Scientist: The target is a glutamine amidotransferase from Actinomycetes, possibly a single domain of it: MTPTPTKQVTLLITHNPDPDIDQVCQILDNRKKTWRHIQPFAGDKLPNLHEVSQVICFGGPYAAYDQDRFPFLREEAQFLRDAVDADIPVLGICLGSQILAEALGGTSRPGDHGLECGFVDVVPVAGQEDVAHQLTGRYFSFHTDSIDLPPGAELLAVSQRYPQAWRQGSALAIQFHPEMSVTGIRELLRIEKVKIRQHGINVENLMAEAENNRALLQQGAEKVIGGWIDHADARAPVHTGESP

The starting nanobody, numbered sequentially along its chain, is: EVQLVESGGGLVQAGDSLRLSCTASGRTSSIYAMAWFRQAPGKEREFVSVIDLSDGDTDYADSVRGRFSISADSAKNTVYLQMNSLKPEDTAVYYCAVTREDSWFLLRQLEVYDHWGQGTQVTVSS

Modelled complex:
Amino acid sequence: MTPTPTKQVTLLITHNPDPDIDQVCQILDNRKKTWRHIQPFAGDKLPNLHEVSQVICFGGPYAAYDQDRFPFLREEAQFLRDAVDADIPVLGICLGSQILAEALGGTSRPGDHGLECGFVDVVPVAGQEDVAHQLTGRYFSFHTDSIDLPPGAELLAVSQRYPQAWRQGSALAIQFHPEMSVTGIRELLRIEKVKIRQHGINVENLMAEAENNRALLQQGAEKVIGGWIDHADARAPVHTGESP
Amino acid sequence: EVQLVESGGGLVQAGDSLRLSCTASGRTSSIYAMAWFRQAPGKEREFVSVIDLSDGDTDYADSVRGRFSISADSAKNTVYLQMNSLKPEDTAVYYCAVTREDSWFLLRQLEVYDHWGQGTQVTVSS
């Protein structure tokens, strides 16, 4: 008689009060995955790792290197490091990818090529075409920070300006936003209005592209996030044991 | 260097109105936003309201929305907090603060504010 590992959840970590996670939650629900949403920036505690089968760490307005001013970033980095050390699948998105880089021995910093904002082509690095296939496409991206890869990490995909996907152990990090809806993009542009204004970004053009591509946004979320969840299921699970 | 001077606090009765002001002086040209925070006895300092000085956009804590109004007079480098329909739970020291932080969401968080006023006491009797 083995214990049932029914208490493990997909942990969703977000960094703003009204995060755009509805598509991810629907993808998880369609796969019958139990999930728990926490916001450490607002005082939520990180769970014990034995409660967690996989982690998705989302974006936000913080800088991943700003751990002294915002100690929750240090706590998240330690948690993600511990999860990867335990071979728990971790997906980092945007800020989450940068926290993951800090956690695994890389660094985050202001990007050398400035603000990346809009729909960008994410293409595989030479020699990674098969591995990166599920990550490639045209995706919304919004960030001013970038990363130096952790030692031993594999770079998988790039945009014209920045690294866009890398992996190490059970970690996958993506800088772009496959998870966002049209509504989420609009809200992000509102939240980040100062950067938008400073860089002369044409919000009407961005929103028109997003509106014209609603179905492709949903397909991209399913391809990247759904594909990652399916791959995480295929790994040997971290659980309390197997039947004797 | 930025200096902030608050004024307008006092003792009032529930239901009354009060207007706080905060005047900024010194090196003000790079300030994005000015905010009000408050701290009641035994509690942590909490966000009240913020105004973006470049476009006039505003935000409010839910507890004061509809009762408080923030505004700016750029000619005087002054922001105001009009507090209407005051309640005993509005009793606190009110602090003015400024930031150069360029993410609108972060402007609710006291950690991004580098310069603070001395505070002005508001007491609302029942």

Colleague: Every structure here is predicted, and each verdict on binding comes from a computed assessment of the interface, not a measurement.

Scientist: What happens with W104E and L106N in the binder's CDR3?

Colleague: The design underperforms the starting sequence by a wide margin in silico. Originally, W104 lies against target I191 and K193, forming a backbone-to-backbone hydrogen bond with I191, while L106 rests on target P61 and Y62. The variant has no reliable pose. Putting polar groups on these largely nonpolar surfaces may be costly, though neither substitution is tested alone.

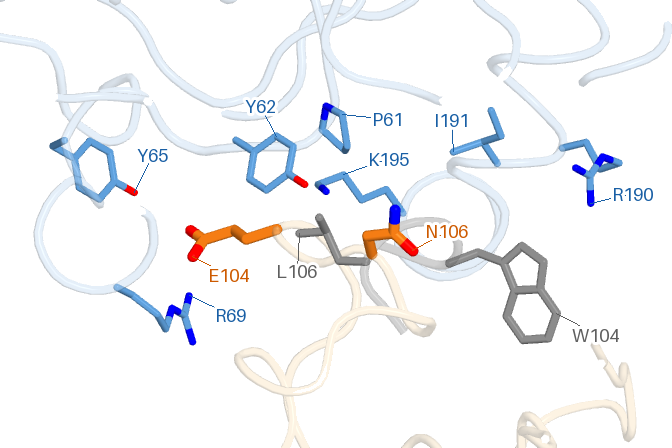
W104E and L106N are overlaid on the earlier pose near target P61, Y62 and I191, with old side chains gray, new ones orange and target residues blue. Here and below, any dashes link polar atoms that lie close in one sampled model; the description keeps to bonds found in a majority of the models.

Scientist: How about S103R with L106R, in the same loop?

Colleague: This is a much poorer predicted binder. S103 only grazes target P61, I191, E192 and K195, and with both arginines present the binder cannot be placed confidently. They may crowd the site, or the charge at 106 may suit P61 and Y62 badly.

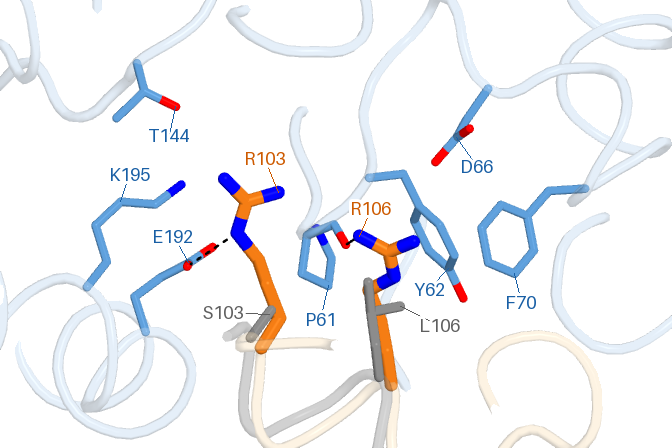
S103R and L106R are shown with target P61, Y62, E192 and K195.

Scientist: And E111Q, further along CDR3?

Colleague: It performs about the same in silico, so the starting design remains the parent sequence. Glutamate and glutamine both lean against target F70, a contact that apparently needs no charge.

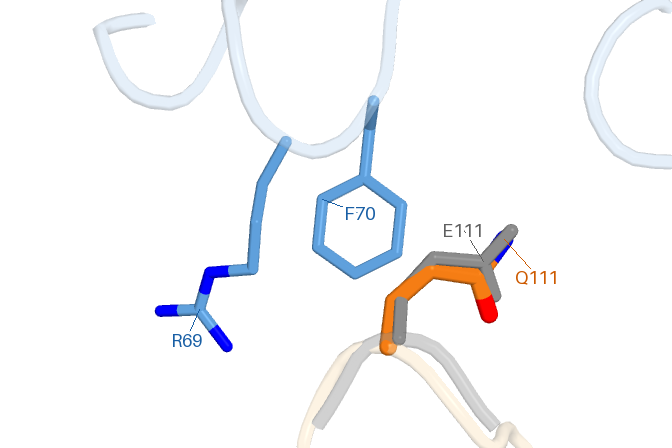
E111Q is shown beside target R69 and F70.

Scientist: What if S103N accompanies E111Q?

Colleague: That design is a better predicted binder and becomes the parent sequence. Where serine made only glancing contact, N103 sits against target P61 and hydrogen-bonds to target E192. Q111 still meets F70. Since E111Q alone is neutral, the gain probably comes from asparagine, whose amide reaches a little further than serine's hydroxyl.

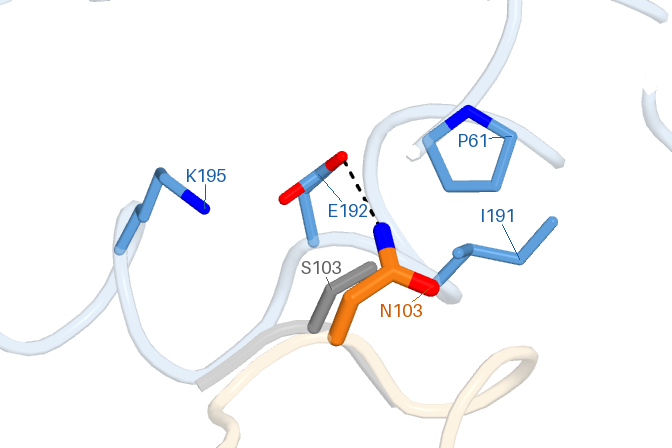
S103N is shown among target P61, I191, E192 and K195.

Scientist: What does I31T do in CDR1?

Colleague: It outperforms the parent sequence in silico and is carried forward. Neither isoleucine nor the more polar threonine touches the target consistently, so the contacts don't explain the gain.

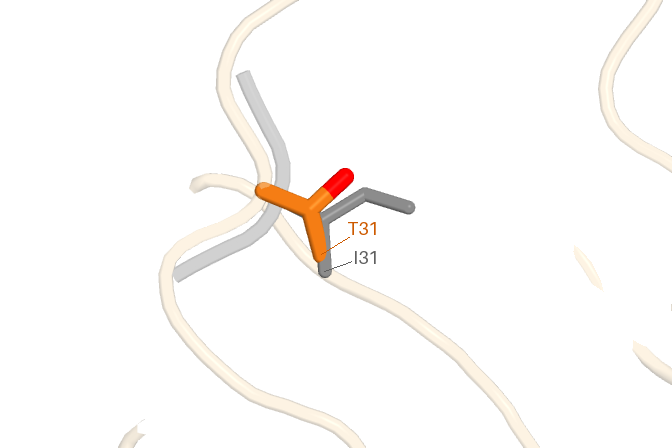
I31T is shown with no target residue close enough to draw.

Scientist: Suppose M34V in CDR1 is combined with Q111E.

Colleague: Predicted binding is essentially unchanged, and neither is kept. Position 34 has no lasting target contact with either side chain. The restored glutamate touches target R69 as well as F70, with no evident benefit.

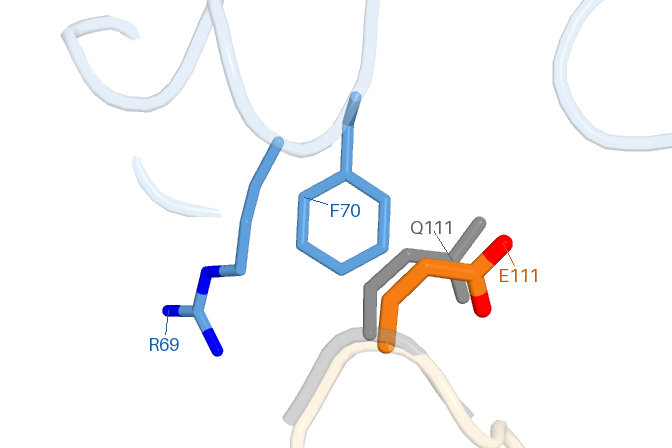
Q111E is shown next to target R69 and F70.

Scientist: How do Y32W in CDR1 and L106F in CDR3 fare?

Colleague: Together they make a far poorer predicted binder. In the parent sequence, Y32 contacts target V194 and hydrogen-bonds to target Q198, while L106 covers P61 and Y62. No dependable pose emerges for the variant. Both replacements are bulkier, and tryptophan lacks tyrosine's hydroxyl, so either could spoil the fit.

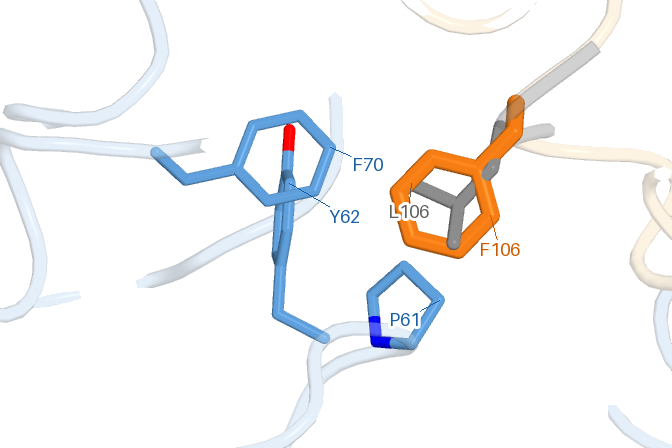
L106F is shown with target P61, Y62 and F70.

Scientist: What about F105M and V112Y, both in CDR3?

Colleague: In silico, the design underperforms badly. F105 contacts target P17, F41, P61 and Y62, whereas methionine keeps only P17 and adds I191. Y112 settles against target R69 and F70, which valine only brushed, and binder E101 gains a salt bridge to R69.

However, binder W104 loses its backbone hydrogen bond to I191, and binder D102 loses its close fit against target K195, while also moving away from the like-charged E192. This suggests a shift of the loop that costs more than it gains, and either substitution could cause it.

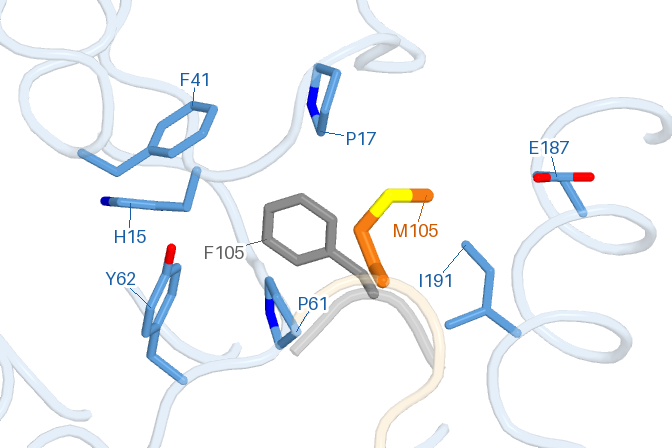
F105M is shown among target P17, F41, P61, Y62 and I191.

Scientist: And D52P in CDR2 with N103V in CDR3?

Colleague: The result is a much poorer predicted binder, with no trustworthy placement on the target. D52 had formed salt bridges with target K193 and R197, and N103 had hydrogen-bonded to E192. Neither new side chain can make those bonds, and proline may also distort CDR2. Their shares of the loss are unknown.

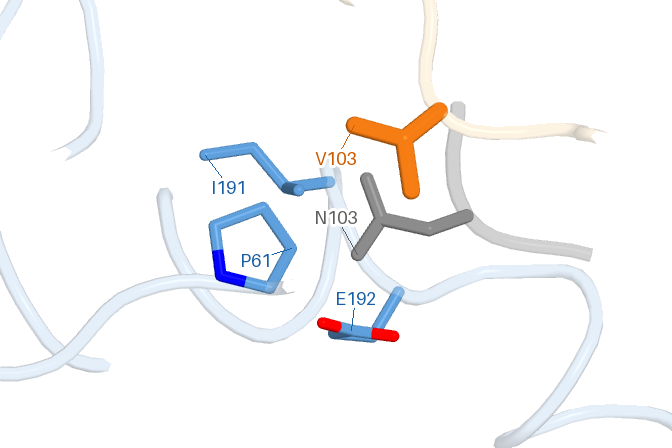
N103V is shown near target P61, I191 and E192.

Scientist: What comes of D57E in CDR2 with F105L in CDR3?

Colleague: This design outperforms the parent sequence in silico and takes its place. D57 forms a salt bridge with target K193, and the longer glutamate reaches both K193 and R190. L105 gives up target P17, F41 and Y62 but keeps P61, which methionine lost, and adds I191. The extra charge pairing, the leucine's fit or both may help, and an aromatic ring at 105 appears dispensable.

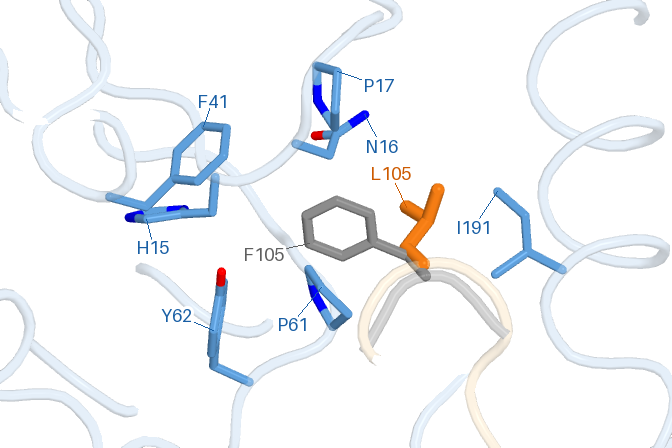
F105L is shown with target P17, F41, P61, Y62 and I191.

Scientist: How does the binder respond to Y32S and D52S?

Colleague: It becomes a poorer predicted binder. S32 holds neither of tyrosine's contacts, with target V194 and Q198. S52 loses the salt bridge to K193 and merely skims V194. Binder E57 now lies against K193 but loses its bridge to R190, and binder N103 moves from P61 toward E192. The serines seem too short, and at 52 the charge is missing too.

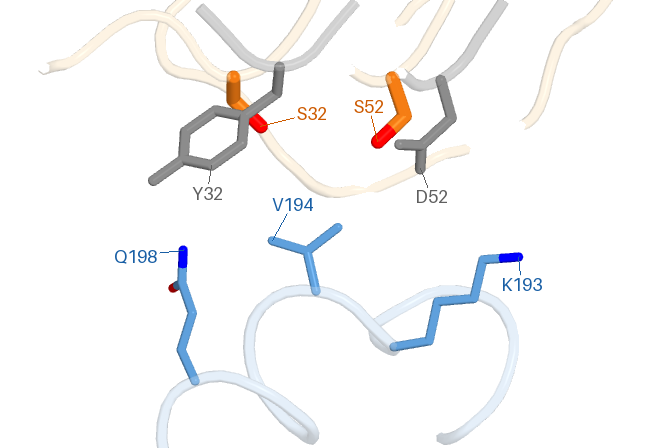
Y32S and D52S are shown near target K193, V194 and Q198.

Scientist: What about N103K and W104L in CDR3?

Colleague: The pair underperforms in silico. K103 still touches target P61 and E192, but its hydrogen bond goes to the P61 backbone instead of E192. L104 preserves tryptophan's contacts, including the backbone bond to I191, and adds R190. Elsewhere, binder L105 gains target N16, binder Q111 loses a backbone hydrogen bond to target R69, and binder D102 eases away from both K195 and the like-charged E192. These small rearrangements don't point to a single cause.

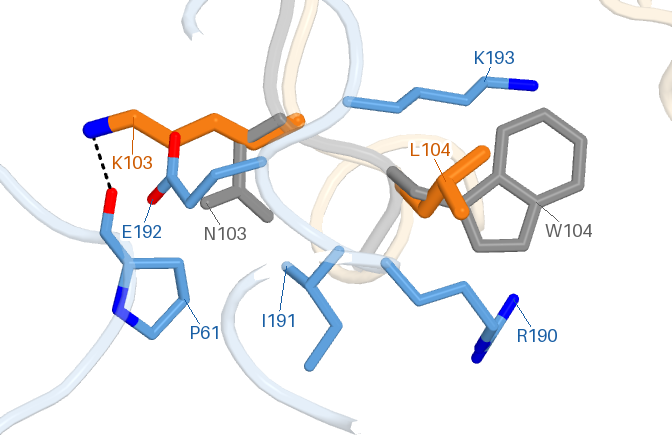
N103K and W104L are shown among target P61, R190, I191, E192 and K193.

Scientist: And Q111G alone?

Colleague: Glycine makes it a poorer predicted binder. The backbone hydrogen bond to target R69 survives, but the contact with F70 disappears. Since glutamate and glutamine perform alike, what seems to matter is a side chain that reaches F70, although glycine may also loosen the loop.

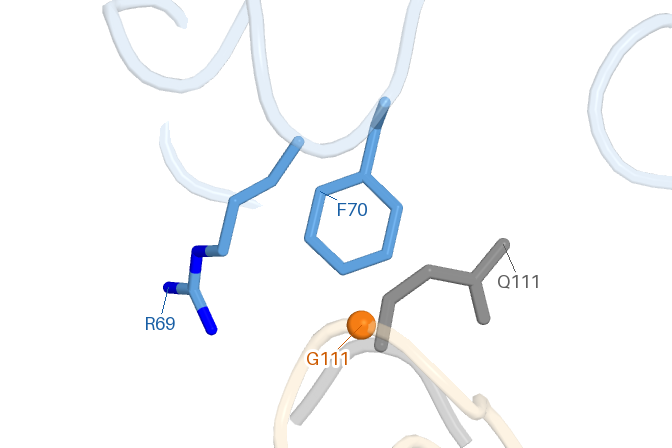
Q111G is shown beside target R69 and F70.

Scientist: What happens with L106F and Q111L?

Colleague: The design falls far below the parent sequence in silico. L106 had contacted target P61 and Y62, and Q111 had engaged R69 and F70, but the variant's pose is too uncertain to read. Both designs containing L106F do very poorly, which hints that the ring fits badly, though each carries another substitution.

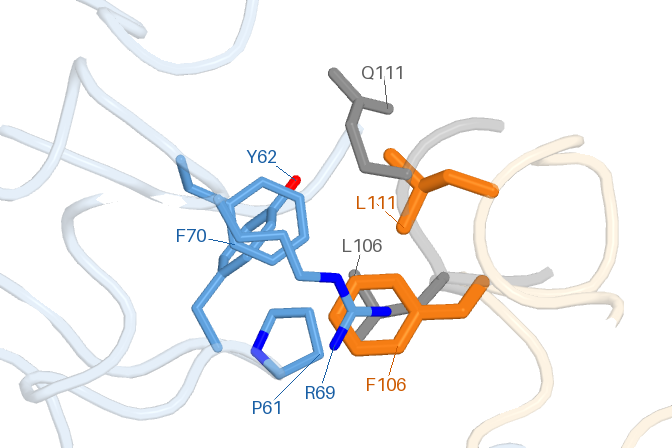
L106F and Q111L are shown with target P61, Y62, R69 and F70.

Scientist: Which design comes out best overall?

Colleague: The one carrying I31T, D57E, S103N, F105L and E111Q. It is a far better predicted binder than the start, with moderate confidence in its modelled interface.

Its sequence is: EVQLVESGGGLVQAGDSLRLSCTASGRTSSTYAMAWFRQAPGKEREFVSVIDLSDGETDYADSVRGRFSISADSAKNTVYLQMNSLKPEDTAVYYCAVTREDNWLLLRQLQVYDHWGQGTQVTVSS

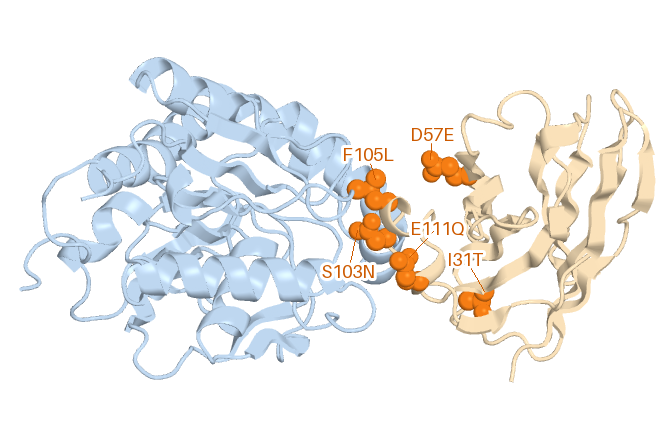
The final complex is shown with the target pale blue, the binder pale orange and side chains that differ from the start as orange spheres.

Scientist: So what does this target want from a binder?

Colleague: The predictions favor an acidic CDR2 facing the target's basic helical surface. Binder D52, D55 and E57 pair with K193, E57 also reaches R190, and S54 hydrogen-bonds to R197. In CDR1, they favor tyrosine at 32 to meet target V194 and Q198, and threonine at 31 for reasons the contacts don't reveal.

In CDR3, they favor a small amide at 103 for target E192, and nonpolar side chains at 104 to 106 over I191, P61 and Y62, with the backbone of 104 bonded to I191. Position 111 does well with glutamine or glutamate against F70. Binder D102 pairs with K195 and Q109 hydrogen-bonds to Y62, though neither is varied.

The predictions argue against glycine at 111. From paired substitutions, and so less firmly, they also discourage replacing Y32, removing the acid at 52, putting valine or a long basic residue at 103, and swapping L106 for a polar, charged or aromatic side chain.